# Nanobody replacements against an orphan protein from Photobacterium

The binder covers a surface made of the target's N-terminal residues, a neighbouring helix and exposed loops, where acidic side chains flank a hydrophobic stretch. The target is an orphan protein from Photobacterium, or possibly one domain of it, and the binder is a nanobody.

Target sequence: MDKQQAIYQIMSFGPERDSAFSIYLNAEPSADNAPFIVTKPLLIKVLNKYLTHEIDDDDLEQWANLINFRDDIDGDAIEDWLYALGNQEMMGNNGNKKANIERMLALLNHQ

Starting nanobody: EVQLVESGGGVVQPGGSLRLSCVASRIDLSDSVMAWYRQTPGNQRDWLATITVNKKPLYADSVKGRFTVSRDNAKNTVYLQMNSLRPEDTALYYCRDTDYQYWGQGTLVTVSS

Computed backbone of the complex, before any changes:
């Protein structure tokens, strides 16, 4: 597993996620300078895993924090969606987080 | 199954230009991020350029100003325009998909006088 495949396992909550952290965090800074781009399909995959209870609220917070704190993970393509996730209660609450995420998925899939 | 096929490699003199193509099948490039890498014998693959869904190009410092990545979503194709080629650009050139699961077979570029 190379560095980019490791980041993909981490960011997709893939089956090799635990071993991928060791590879990613121990990678030499100059080994692969490619930015990892967080895409709308990846966001859709993560939100579906949340709705099926494969990941929880803490996992989703960690996921967003990786995008915000890691220079080699680029979230520009989904920044409006990240903002909406962080401000669900402030952006017009529909009663619970699940319903808001289902609405986000409907909009993402419509595009 | 996803397939990536590179083409456009060949032999060129220093200072010359080539345009590489990467044609994808069974993946919609309009939702994808695509990247170009190159590899010389005995070395790891080096990242060169990335083109995002919104057509934002990103470049490694070693090729910035000489190489241009672009996409044509109607043809499901990503391009790498290589200008001012140097002998050290001699390598096997690969494209790579959004999920980092698939590589093309590579296309060989040889820069020699």
């Amino acid at each position: 597993m190379d560095k980019q495949q490791a980041i993909y396992q981490i960011m997709s909550f893939g089956p090799e996620r635990d071993s991928a952290f060791s590879i990613y965090l121990n990678a030499e800074p100059s080994a692969d300078n490619a930015p990892f781009i967080v895409t709308k399909p990846l966001l859709i995959k993560v939100l579906n895993k949340y709705l099926t209870h494969e990941i929880d609220d803490d996992d989703l917070e960690q996921w967003a924090n990786l995008i915000n704190f890691r220079d080699d993970i680029d979230g520009d393509a989904i920044e409006d969606w990240l903002y909406a996730l962080g401000n669900q209660e402030m952006m017009g609450n529909n009663g619970n987080k699940k319903a808001n995420i289902e609405r986000m998925l409907a909009l993402l899939n419509h595009q | 199954e996803v397939q990536l096929v590179e083409s456009g490699g060949g032999v060129v003199q220093p200072g010359g230009s080539l345009r590489l193509s990467c044609v994808a099948s069974r993946i919609d490039l309009s939702d994808s991020v695509m990247a170009w890498y190159r590899q010389t014998p005995g070395n790891q693959r080096d990242w060169l350029a990335t083109i995002t869904v919104n057509k934002k190009p990103l470049y490694a410092d070693s090729v910035k100003g000489r190489f241009t990545v672009s996409r044509d979503n109607a043809k499901n194709t990503v391009y790498l325009q290589m200008n001012s080629l140097r002998p050290e650009d001699t390598a096997l050139y690969y494209c790579r998909d959004t999920d980092y699961q698939y590589w093309g077979q590579g296309t060989l570029v040889t820069v020699s006088s």

All structures and effects here are computed, not measured, with each outcome resting on a score for the predicted interface. Numbering is sequential along each chain and follows no antibody scheme. Replacements are always in the binder, and each variant is compared with the parent, the best design so far.

At the start, binder V33 and T52 rest on target I37, framework Y37 on target D32, and framework W47 on target N33, A34 and P35. Binder K56 and R96 form salt bridges with target D76 and D2, respectively. In CDR3, D99 meets target Y8, and Y100 meets target Q4, Q5 and F36.

## L58->F/Y100->K

What happens when CDR2 gains an aromatic ring and CDR3 loses one?

Prediction: L58->F/Y100->K is far superior by the score and becomes the parent. L58 only grazes target P35 and I37, whereas F58 packs against both and reaches D74. K100 gives up the tyrosine's packing and its backbone hydrogen bond to target Q5. Binder Q101 now meets Q5, while binder D99 leaves target Y8. Either replacement could account for the gain.

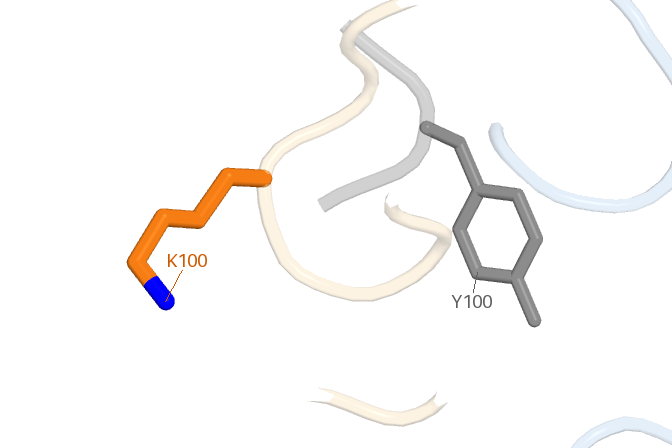
Y100->K, with the old binder laid onto the new pose, the old side chain gray and the new orange; target residues, blue in these close-ups, are too distant to be drawn. Here and below, any dashes link polar atoms that lie close in one sampled model; the discussion ignores those that don't recur across predictions.

## V33->A/D99->H

How does a smaller CDR1 residue fare alongside a histidine in CDR3?

Prediction: V33->A/D99->H is predicted to diminish binding sharply, so the parent stays. A33 still touches target I37. Where D99 only brushes target T39, H99 packs against Y8, F36, T39 and L42 and makes hydrogen bonds with Q5 and the I37 backbone. These added contacts do not explain the loss.

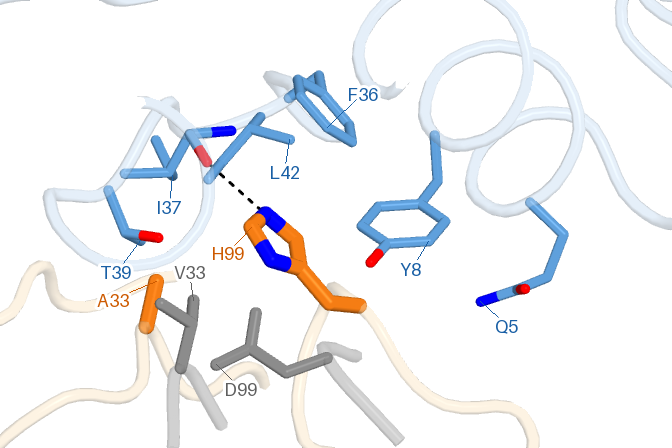
V33->A/D99->H with target Q5, Y8, F36, I37, T39 and L42.

## N54->E

Does a negative charge at this CDR2 position matter?

Prediction: N54->E is predicted to boost binding and is carried forward. N54 has no lasting contact, and E54 just reaches target A77, too little to explain the improvement.

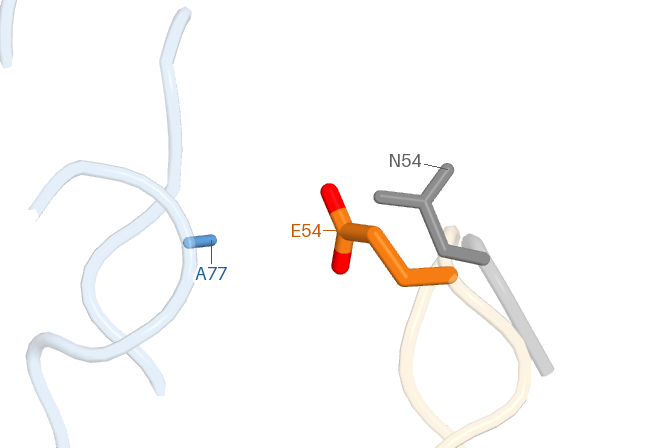
N54->E beside target A77.

## T98->N/Q101->L

What comes of adding one amide to CDR3 and removing another?

Prediction: By the score, T98->N/Q101->L is inferior and is dropped. N98, like the threonine, hardly touches target Q4. L101 only skims target Q5, against which Q101 packs. That looser fit may contribute, but the two effects cannot be separated.

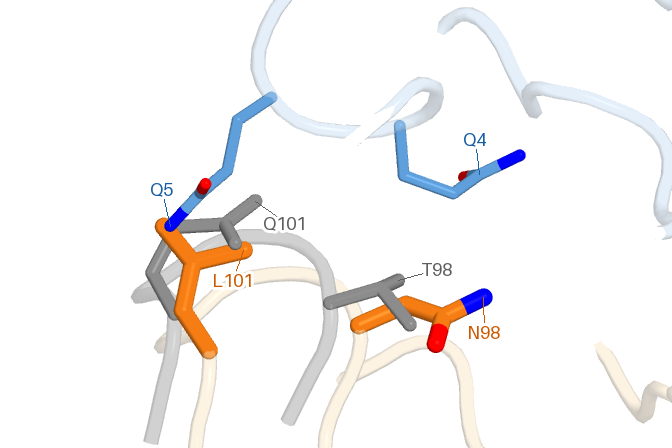
T98->N/Q101->L with target Q4 and Q5.

## E54->P/R96->A

What if two charged residues become small and nonpolar?

Prediction: E54->P/R96->A is far inferior by the score and is discarded. P54 packs against target A77, but A96 loses the arginine's salt bridge to target D2 and its packing on Q4. Binder Q101 also leaves target Q5. New contacts from binder K56 and D61, to target D76 and A31 respectively, apparently cannot compensate.

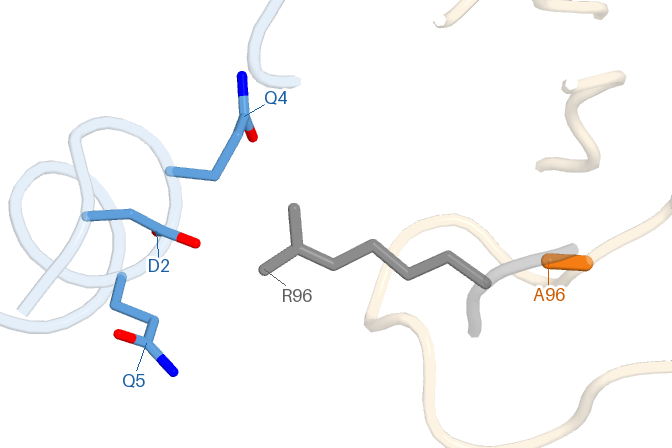
R96->A with target D2, Q4 and Q5.

## E54->D/R96->S

How do shorter polar residues do at the same positions?

Prediction: E54->D/R96->S is predicted to diminish binding greatly and is not kept. D54 grazes target A77 just as E54 does. S96 holds neither target D2 nor Q4, and binder Q101 again loses target Q5. The shortened side chain at 96 is the likelier cause.

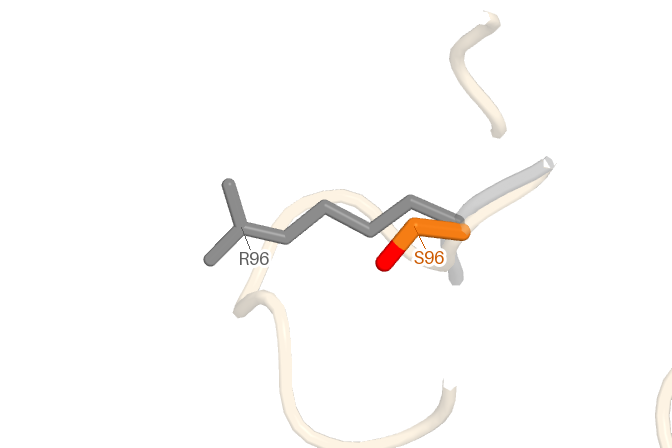
R96->S, with the old binder laid onto the new pose and no target residue near enough to draw.

## T98->Q

What does a longer polar side chain do at CDR3 position 98?

Prediction: T98->Q is superior by the score and becomes the parent. T98 scarcely meets target Q4, while Q98 packs against target F36 and I37 and hydrogen-bonds to the I37 backbone. Binder D99 also regains target Y8. Glutamine seems long enough to lie along the hydrophobic stretch and bring its amide to the exposed main chain.

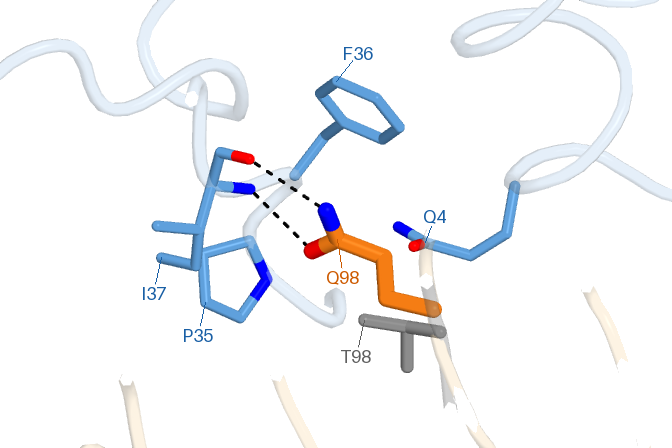
T98->Q with target Q4, P35, F36 and I37.

## R96->W

How does tryptophan compare with the CDR3 arginine?

Prediction: R96->W leaves the score about level, and the parent stays. W96 loses the salt bridge to target D2 but keeps the packing on Q4. Binder D99 and Q101 lose target Y8 and Q5, respectively. The salt bridge thus looks dispensable when a large, flat side chain takes its place.

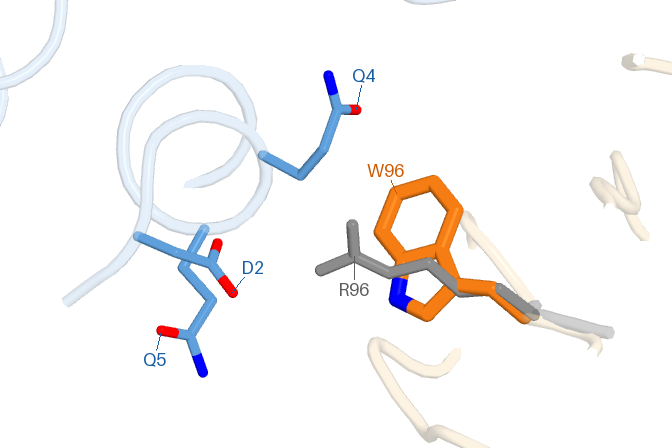
R96->W with target D2, Q4 and Q5.

## R96->K

What about a different positive side chain here?

Prediction: R96->K is predicted to diminish binding and is set aside. K96 keeps a steady hold on neither target D2 nor Q4. Charge alone appears insufficient, perhaps because lysine lacks the reach and broad face of arginine's guanidinium group.

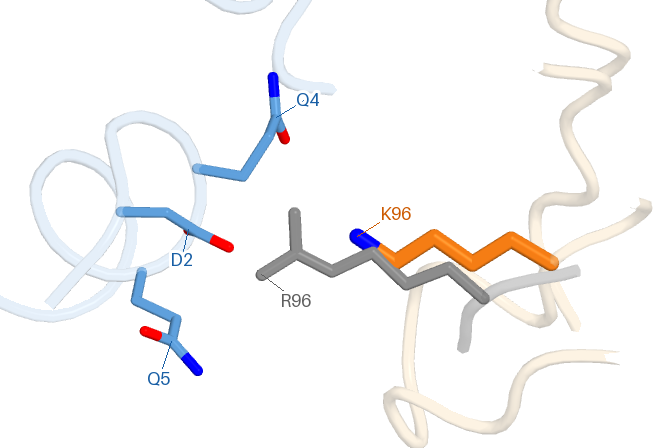
R96->K with target D2, Q4 and Q5.

## V53->L/Q101->L

What is the effect of a leucine in both CDR2 and CDR3?

Prediction: V53->L/Q101->L is predicted to boost binding, and both replacements are carried forward. V53 has no stable contact, whereas the longer L53 packs against target T39 and P41, which offer nonpolar surface. L101 gives up the glutamine's hydrogen bond to target Q5 but packs against Q5 and D2. Q101->L also appears in an earlier, inferior pair, so its own contribution is uncertain.

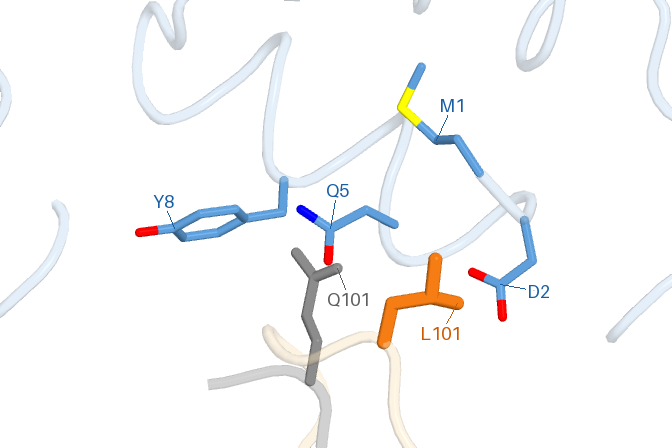
Q101->L with target M1, D2, Q5 and Y8.

## R96->Q

How does a neutral amide fare at position 96?

Prediction: R96->Q is inferior by the score, and the arginine stays. Q96 loses the salt bridge to target D2 and makes no steady contact instead, while binder L101 also leaves D2. The framework contacts shift too: binder Y37 loses its hydrogen bond and packing with target D32, which binder W47 and A60 now touch.

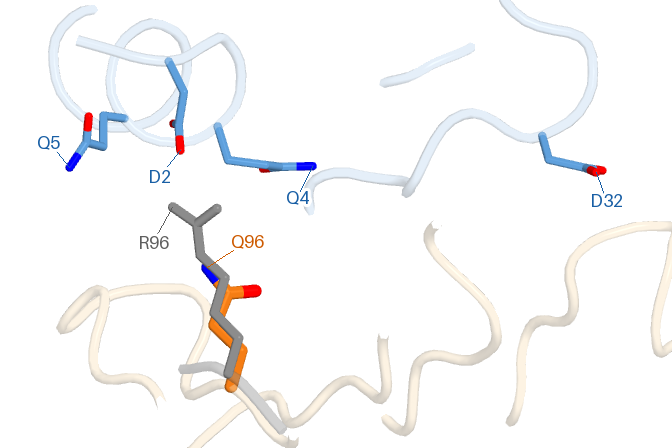
R96->Q with target D2, Q4, Q5 and D32.

## E54->D/R96->Y

What happens with aspartate at 54 and tyrosine at 96?

Prediction: E54->D/R96->Y is predicted to leave binding roughly unchanged and is not adopted. D54 loses the faint touch on target A77, and Y96 trades the bridge to target D2 for packing on Q4. Target D32 passes from binder Y37 to W47, A60 and D61, and binder D99 leaves target Y8. As with tryptophan, a ring seems able to stand in for arginine. With D54 tolerated here, serine looks more responsible for the loss in E54->D/R96->S.

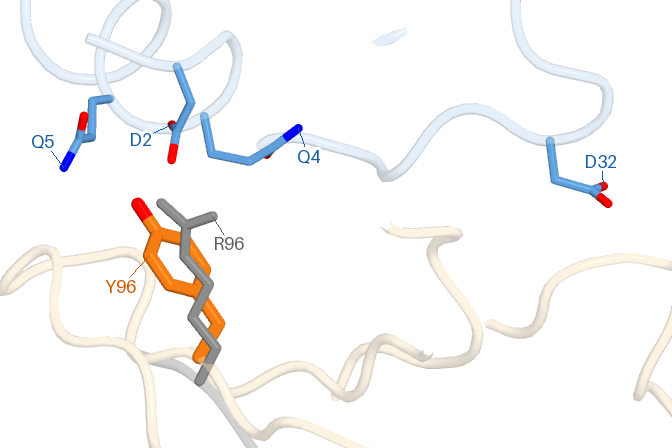
R96->Y with target D2, Q4, Q5 and D32.

## F58->L

What does returning this CDR2 position to leucine do?

Prediction: F58->L is about equal by the score, so F58 remains. L58 keeps target I37 but loses P35 and D74, while binder T50 picks up I37. The ring appears optional, hinting that Y100->K matters in the first variant's gain, although the surrounding residues now differ.

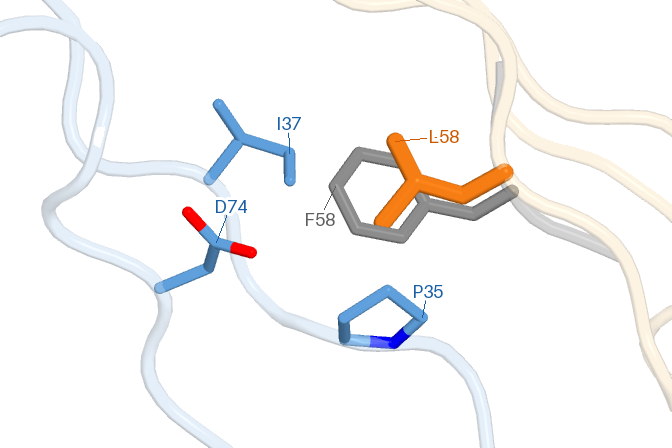
F58->L with target P35, I37 and D74.

## T52->N/Q98->I

What if CDR2 gains an amide while CDR3 gains a branched hydrocarbon?

Prediction: T52->N/Q98->I is predicted to diminish binding severely and is dropped. No reliable pose emerges, so new contacts cannot be read. Both original residues lie against target I37, and isoleucine's side chain cannot make glutamine's hydrogen bond, but neither replacement can be singled out.

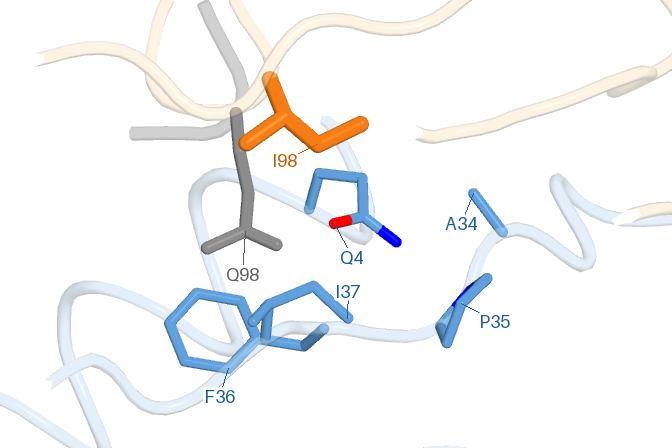
Q98->I with target Q4, A34, P35, F36 and I37.

## V33->F/E54->M

How do larger hydrophobic residues fare in CDR1 and CDR2?

Prediction: V33->F/E54->M is far inferior by the score and is not retained. Its placement on the target is uncertain. In the parent, V33 already sits against target I37, so a ring might crowd it, though losing the glutamate near target A77 could also matter.

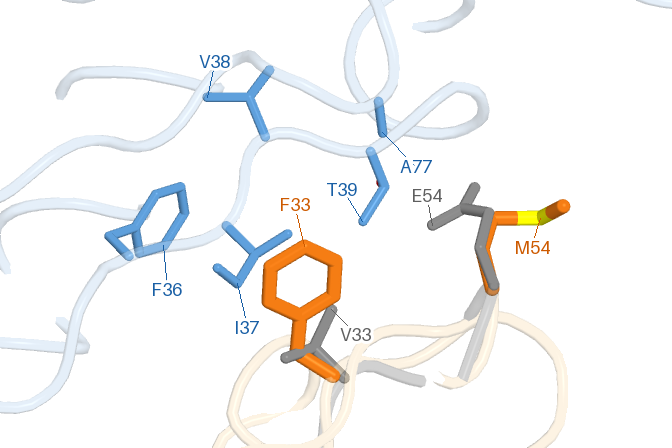
V33->F/E54->M laid onto the parent's pose, with target F36, I37, V38, T39 and A77.

## Q98->F/L101->M

What follows from an aromatic ring and a methionine in CDR3?

Prediction: Q98->F/L101->M is predicted to diminish binding strongly, leaving the parent in place. F98 meets target Q4 and A34 instead of F36 and I37, losing the backbone hydrogen bond. M101 exchanges target D2 for Q4 and Y8 while keeping Q5. Binder F58 and D99 lose target D74 and Y8, respectively. Losing the glutamine's anchor is a plausible cause, though it is not isolated.

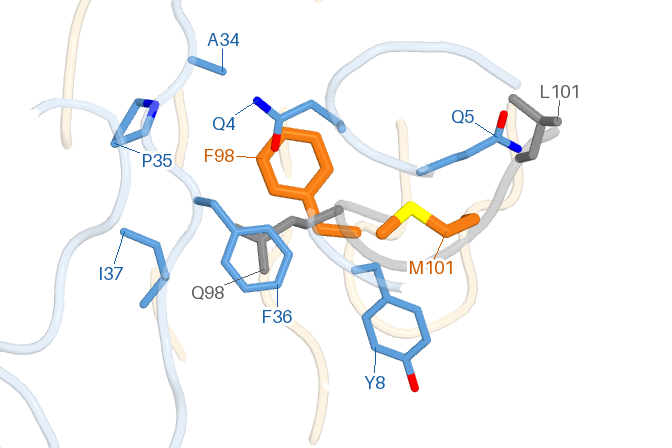
Q98->F/L101->M with target Q4, Q5, Y8, A34, P35, F36 and I37.

## T52->W/F58->E

What happens when CDR2 takes on both bulk and charge?

Prediction: By the score, T52->W/F58->E is far inferior and is discarded. The complex cannot be modelled with confidence. Tryptophan may not fit where T52 meets target I37, and E58 would put a negative charge where F58 touches hydrophobic P35 and I37 and acidic D74 on the target.

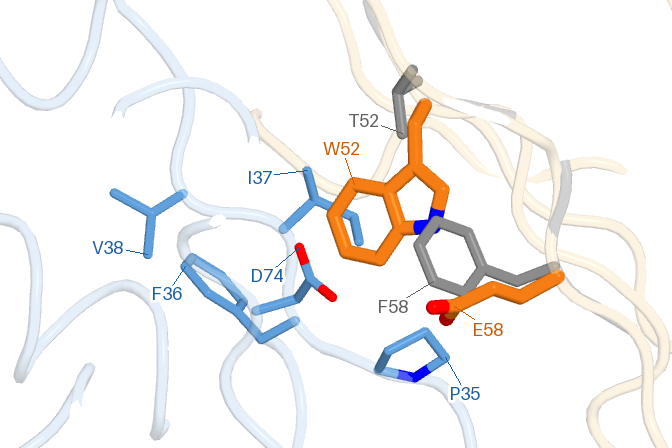
T52->W/F58->E laid onto the parent's pose, with target P35, F36, I37, V38 and D74.

## The overall best design

The best design carries V53->L/N54->E/L58->F/T98->Q/Y100->K/Q101->L. It is far superior to the start by the score, and its interface is predicted with confidence.

Final nanobody: EVQLVESGGGVVQPGGSLRLSCVASRIDLSDSVMAWYRQTPGNQRDWLATITLEKKPFYADSVKGRFTVSRDNAKNTVYLQMNSLRPEDTALYYCRDQDKLYWGQGTLVTVSS

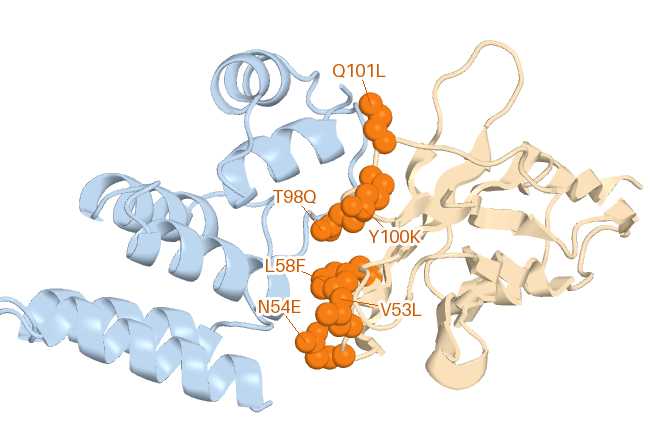
The whole final complex, with the target pale blue, the binder pale orange and side chains that differ from the start as orange spheres.

## What this target wants from a binder

The predictions favor close packing around target P35, F36 and I37. Binder V33 and T52 supply compact side chains, W47 and a phenylalanine or leucine at 58 add hydrophobic surface, and Q98 combines packing with a hydrogen bond to the target's backbone. Binder L53 extends the patch to target T39 and P41.

Around this core, the modelled interface pairs binder Y37 with target D32, K56 with target D76, D99 with target Y8, and L101 with target D2 and Q5. Binder position 96 does best with arginine bridging to target D2 or an aromatic ring against target Q4. E54 and K100 belong to favored designs despite making little or no contact.

The predictions argue against lysine or glutamine at binder position 96 and, from paired replacements only, against small residues there, changes to V33 or T52, hydrophobic residues at 98, and an acid at 58. Extra contacts alone are no assurance of better predicted binding.